The target was a type III toxin-antitoxin system toxin of the ToxN/AbiQ family.

Target sequence: MLVEEKHFYFIKDSYFHDYPEAGLMPNKIIINNAVHDRPAYFALRDSSNPKILWLIPISSKISKYKRIEEEKRRKFGRCDTIVFGNILGHECAFLIQNMCPITSYYIENEYMDHNHYPVRIPYRLEQIISKKVRRILLLEGQGKRITFSNVLKIKYSLLEHEKKRELEKN

Starting minibinder sequence: GLTPEELEAQYQAALFDATDDLELALLRIGDPDAPEAQAEIAKYQAQAEQLSPETGEVFAEQARMIVANQ

All structures and outcomes described here were predicted by computation, not measured.

## Trial 1: L27W and R28Y

Against the target, the L27W/R28Y variant was predicted to perform worse than the starting design, which remained the running best. In helix 1 of the binder, L27 had rested against target E71, K72 and F76, while R28 formed a salt bridge with target E71. The variant could not be placed reliably, so its contacts were unknown. Crowding by the rings or loss of the salt bridge could have been responsible.

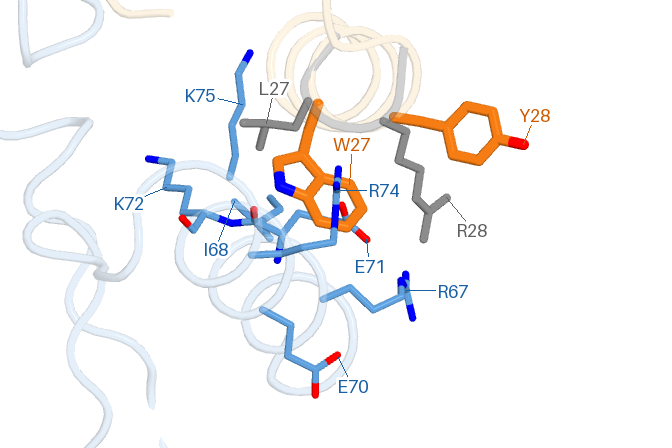
L27W and R28Y, overlaid on the earlier design's pose near target R67, E71, K72 and K75, with old side chains in gray, new ones in orange and target residues in blue. Here and below, any dashes link polar atoms that lie close in one sampled model; the text goes by what most predictions agree on, which may be fewer bonds.

## Trial 2: F16Q

Compared with the running best, F16Q was computed to favor binding, and it was carried forward. The phenylalanine in helix 1 had touched target M25, P26, L95 and N98, whereas glutamine kept only M25. Elsewhere, binder T19 reached target F148, and binder E23 replaced D20 as the hydrogen-bond partner of target Q97. This partly polar site may suit a hydrogen-bonding side chain better than a nonpolar ring.

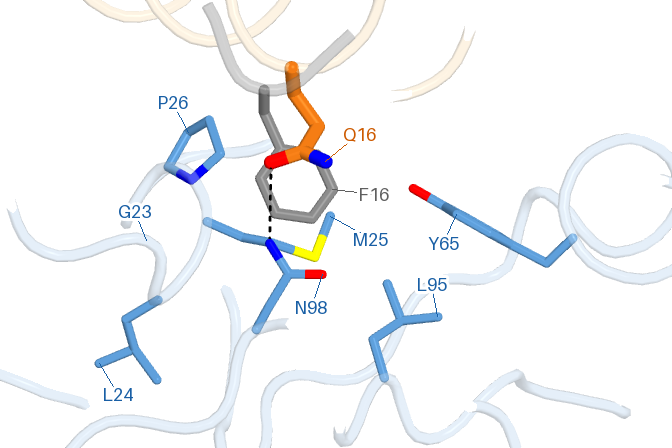
F16Q beside target M25, P26, Y65, L95 and N98.

## Trial 3: V58R

The binder with V58R was predicted to outbind the running best by a wide margin and took its place. Both valine and arginine lay against target P20 from helix 3, so the direct contacts did little to explain the gain. One possibility is that a positive charge complemented the neighboring target E21. Among other shifts, binder L24 met target R67 and binder Q62 met target F148.

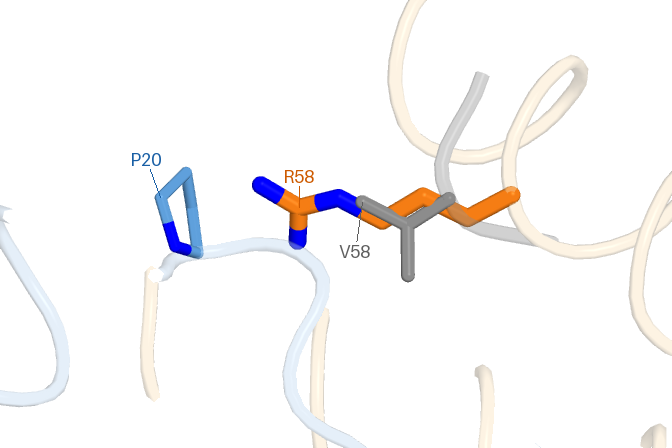
V58R next to target P20.

## Trial 4: E23R and E61R

The E23R/E61R variant performed far worse than the running best in the prediction and was set aside. Binder E23 and E61 had formed salt bridges with target K72 and R145, respectively, and both were lost. Binder R23 kept a hydrogen bond to target Q97 and touched F148, while binder R61 lay against target E21. Reversing charges opposite basic residues was the likely cost, although the share of each substitution was unresolved.

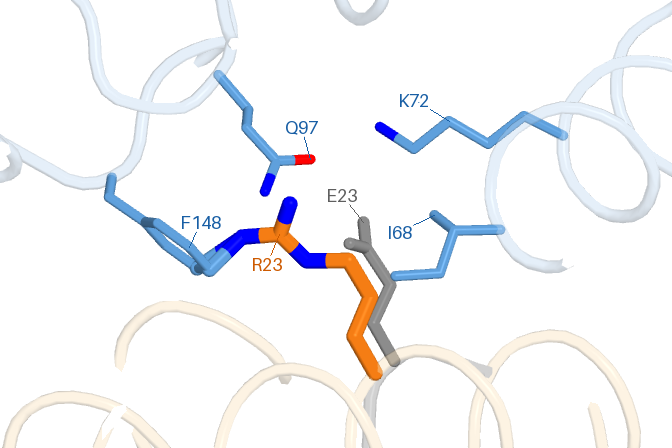
E23R among target I68, K72, Q97 and F148.

## Trial 5: A9F and M65I

For A9F with M65I, the computed effect on binding was positive, and both substitutions entered the running best. Binder A9 had only grazed target P26 and K28, whereas phenylalanine spread over target P26, I29 and I30. In helix 3, isoleucine retained methionine's contacts with target R145 and F148. Added nonpolar contact or a less flexible side chain at position 65 might have helped, but the trial did not separate them.

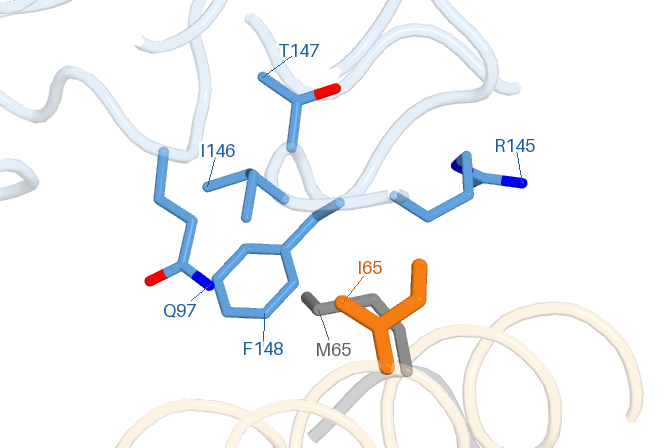
M65I beside target R145, I146, T147 and F148.

## Trial 6: Q16H

The binder with Q16H was predicted to roughly match the running best, so glutamine stayed. By this stage, binder Q16 touched target M25 and hydrogen-bonded to N98. Histidine instead touched target P26 and hydrogen-bonded to Y65. The exchange of similar interactions was consistent with a site that accepts more than one polar side chain.

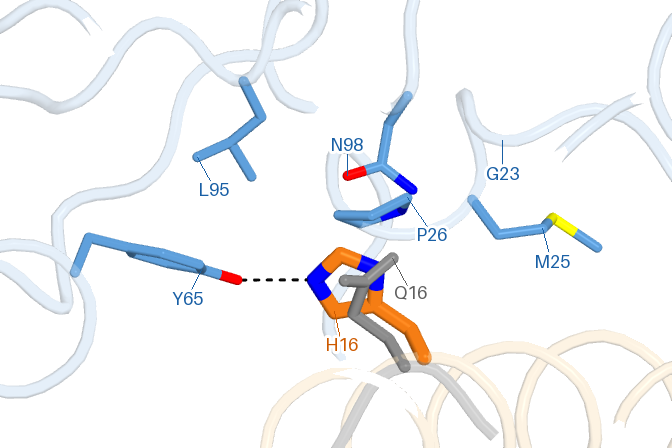
Q16H with target M25, P26, Y65 and N98.

## Trial 7: E8D

Against the target, the E8D variant was predicted to perform on par with the running best and was not retained. Binder E8 had only brushed target P20, and the shorter aspartate made no consistent contact. With the charge preserved, there was probably little to lose.

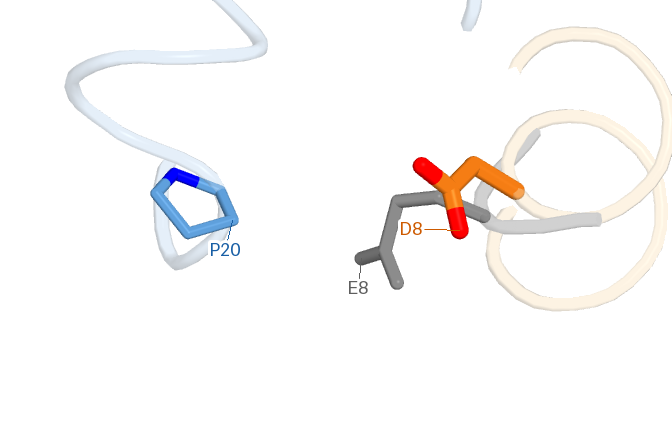
E8D near target P20.

## Trial 8: D20I and L27I

Relative to the running best, D20I with L27I was computed to be strongly negative for binding, and the pair was dropped. Binder I20 still lay against target K64, Y65 and I68, but lacked aspartate's salt bridge to K64 and hydrogen bond to Y65. Binder I27 kept target E71 and K72 but no longer reached F76. Either the missing polar bonds or the altered fit of a differently branched side chain could have caused the decline.

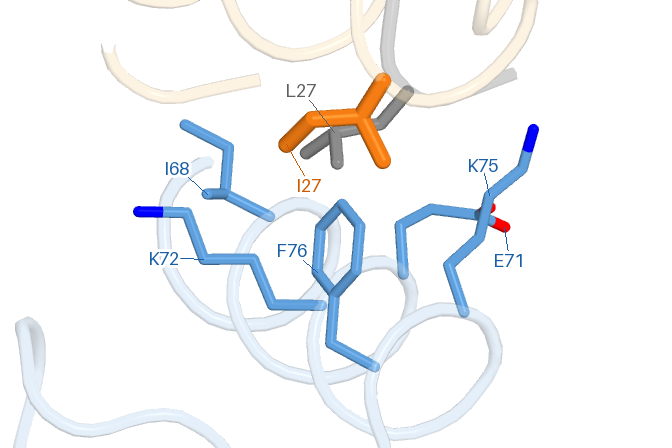
L27I facing target E71, K72, K75 and F76.

## Trial 9: D17N

The binder with D17N was predicted to fall far short of the running best, and aspartate was kept. Binder D17 had formed salt bridges with target K61 and K64, whereas asparagine offered only a hydrogen bond to K64. Because the two side chains are almost the same size and shape, the result pointed to negative charge as the important property opposite these lysines.

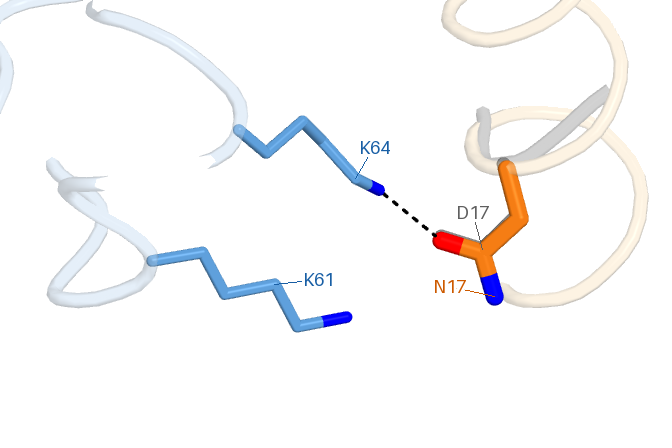
D17N opposite target K61 and K64.

## Trial 10: I65S

The I65S variant was predicted to perform worse than the running best and was discarded. Serine still touched target R145 and F148, and it added a hydrogen bond to the backbone of target T147. That bond apparently did not compensate for the nonpolar surface that isoleucine had presented to the aromatic ring and the arginine's aliphatic stem.

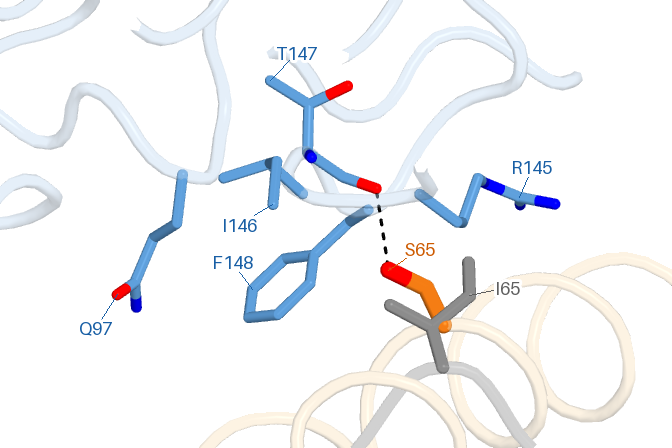
I65S alongside target R145, T147 and F148.

## Trial 11: F9L

The computed effect of F9L on binding was essentially flat, leaving the running best unchanged. Leucine kept target P26 and picked up K28, but gave up phenylalanine's contacts with target I29 and I30. An aromatic ring therefore seemed unnecessary beside this loop.

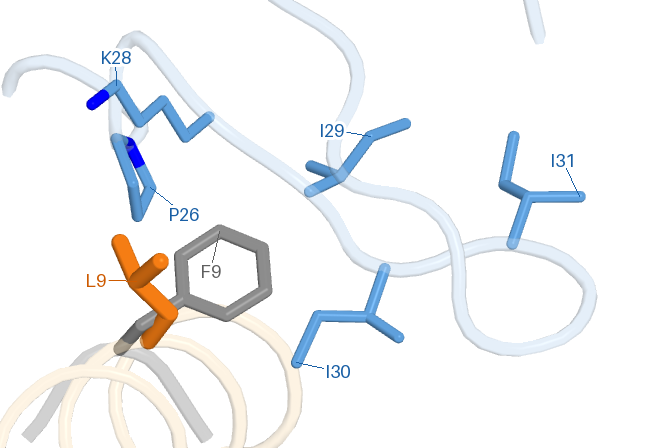
F9L at the target loop bearing P26, K28, I29 and I30.

## Trial 12: F9S

The binder with F9S was expected to bind about as well as the running best, which kept F9. Serine touched only target K28, in place of P26, I29 and I30. That a small polar residue served comparably suggested that nonpolar packing here contributed little.

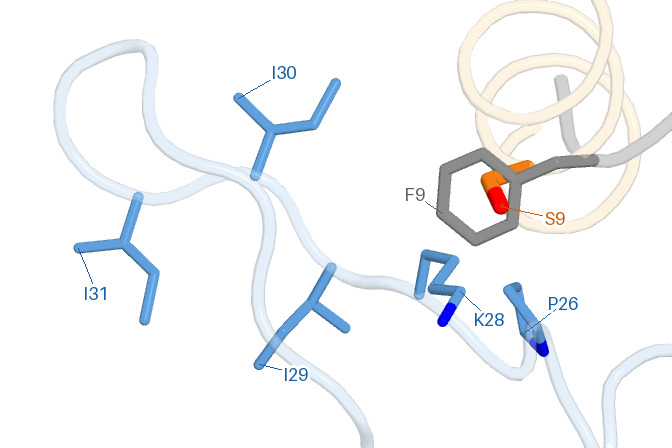
F9S near target P26, K28, I29 and I30.

## Trial 13: L27E and N69F

Against the target, the L27E/N69F variant was predicted to perform far worse than the running best and was not carried forward. Binder L27 had nestled against target E71, K72 and F76, and binder N69 had hydrogen-bonded to the backbone of target R145. No dependable arrangement of the new complex emerged, so any explanation was tentative. Glutamate would bring a like charge toward target E71, and a phenylalanine side chain could not reproduce asparagine's hydrogen bonding.

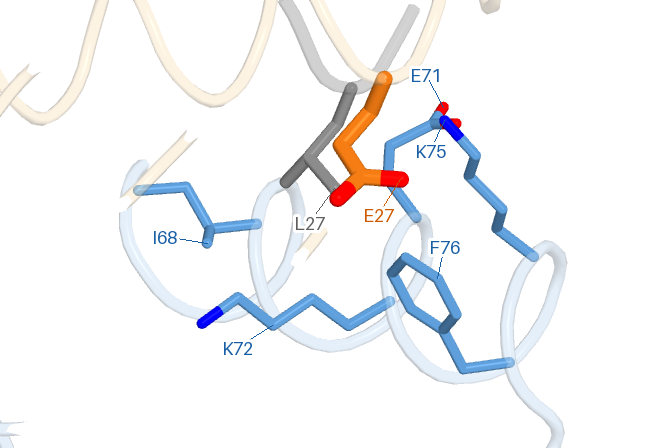
L27E with target E71, K72, K75 and F76.

## Trial 14: F9E

Set against the running best, F9E was computed to be about neutral for binding and was not adopted. Like serine, glutamate touched target K28 instead of P26, I29 and I30. Binder position 9 thus tolerated aromatic, aliphatic, polar and acidic residues. This hinted that the gain in trial 5 owed more to M65I, although that substitution was never tested alone.

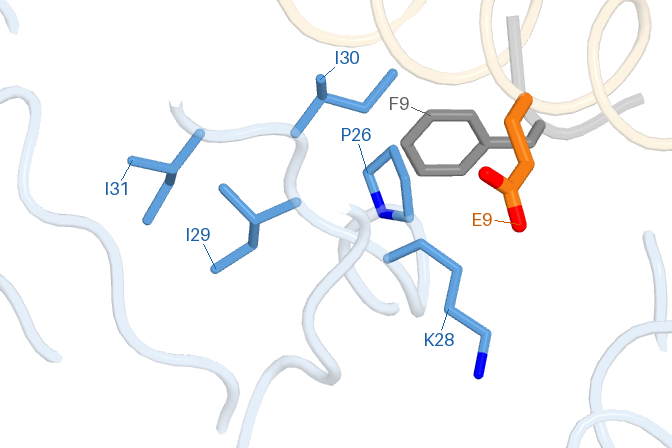
F9E beside target P26, K28, I29 and I30.

## Trial 15: Q62F

The binder with Q62F approximately matched the running best in predicted binding, and glutamine remained. Both side chains leaned on target F148 from helix 3. Aromatic rings can pack favorably together, but here the new ring found no additional partner and brought no evident benefit.

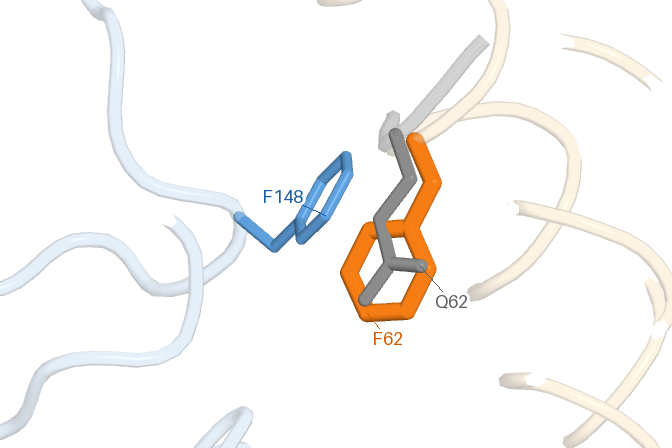
Q62F next to target F148.

## Trial 16: E5D

The E5D variant was predicted to perform on par with the running best, which retained E5. Aspartate preserved both the packing and the hydrogen bond with target H17, while avoiding glutamate's close approach to the negatively charged target D13. Any repulsion from that residue was therefore probably minor.

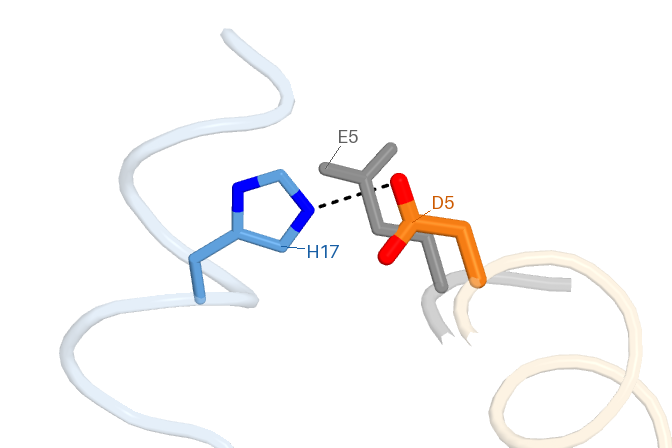
E5D beside target H17.

## Trial 17: D20Y

Compared with the running best, D20Y was computed to be highly unfavorable for binding and was rejected. Binder D20 had fitted against target K64, Y65 and I68, with a salt bridge to K64 and a hydrogen bond to Y65. The variant's position on the target was too uncertain to assign contacts. Tyrosine removed the charge and added bulk, and together with trial 8 the result suggested that this site prefers a small acidic residue.

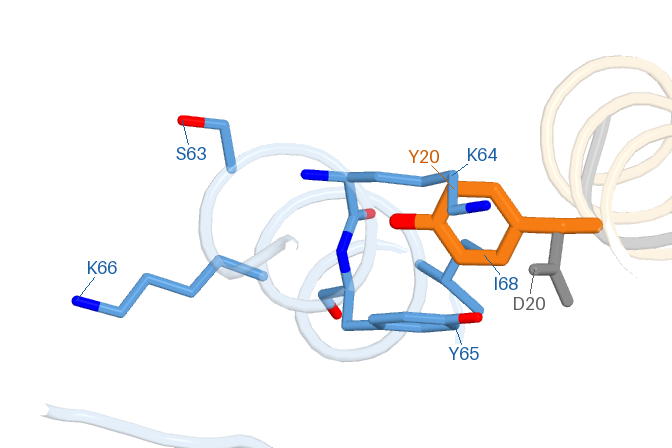
D20Y, superimposed on the earlier design's pose near target K64, Y65 and I68.

## Trial 18: E5D and R58E

The binder with E5D and R58E was predicted to underperform the running best by a large margin, and neither substitution was kept. Binder R58 had by now added a hydrogen bond to the backbone of target P20 to its packing there, whereas glutamate lay against the acidic target E21. Binder D5 only skimmed target H17, losing the hydrogen bond that E5 had made. Since E5D alone had been neutral, R58E was the likelier cause, plausibly through charge repulsion and the lost backbone bond.

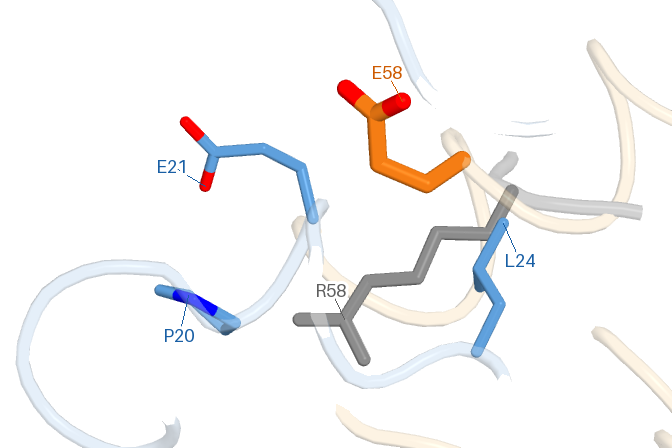
R58E near target P20, E21 and L24.

## The final design and the target's preferences

The best design overall was that of trial 5, which carried A9F, F16Q, V58R and M65I. It ranked far above the start in predicted binding, and its interface was modelled with confidence.

Final sequence: GLTPEELEFQYQAALQDATDDLELALLRIGDPDAPEAQAEIAKYQAQAEQLSPETGERFAEQARIIVANQ

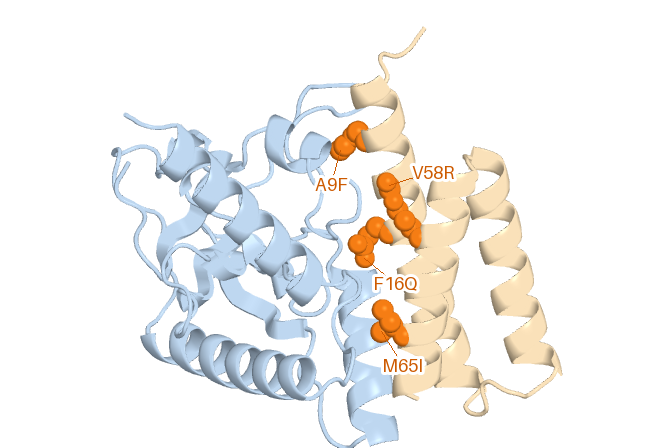
The whole final complex, with the target in pale blue, the binder in pale orange and the side chains changed by A9F, F16Q, V58R and M65I as orange spheres.

The predictions favored a binder whose helix 1 presented acidic residues to the target's lysines. The clearest cases were binder D17, opposite target K61 and K64, and binder D20, opposite target K64 and Y65. The salt bridges from binder E23 and E61 to target K72 and R145 were supported only jointly. Binder L27, against target E71, K72 and F76, also appeared worth keeping, although it was never changed alone.

Elsewhere, the predictions favored glutamine or histidine at binder position 16 near target M25 and P26, arginine at 58 beside target P20 and E21, and a nonpolar residue such as isoleucine at 65 against target R145 and F148. Binder positions 5, 8, 9 and 62 tolerated the single substitutions tried. The changes to avoid were loss of negative charge at 17 or 20, an acid at 58, a small polar residue at 65 and, on the evidence of paired substitutions, charge reversal at 23 and 61 or bulky aromatics at 27 and 28.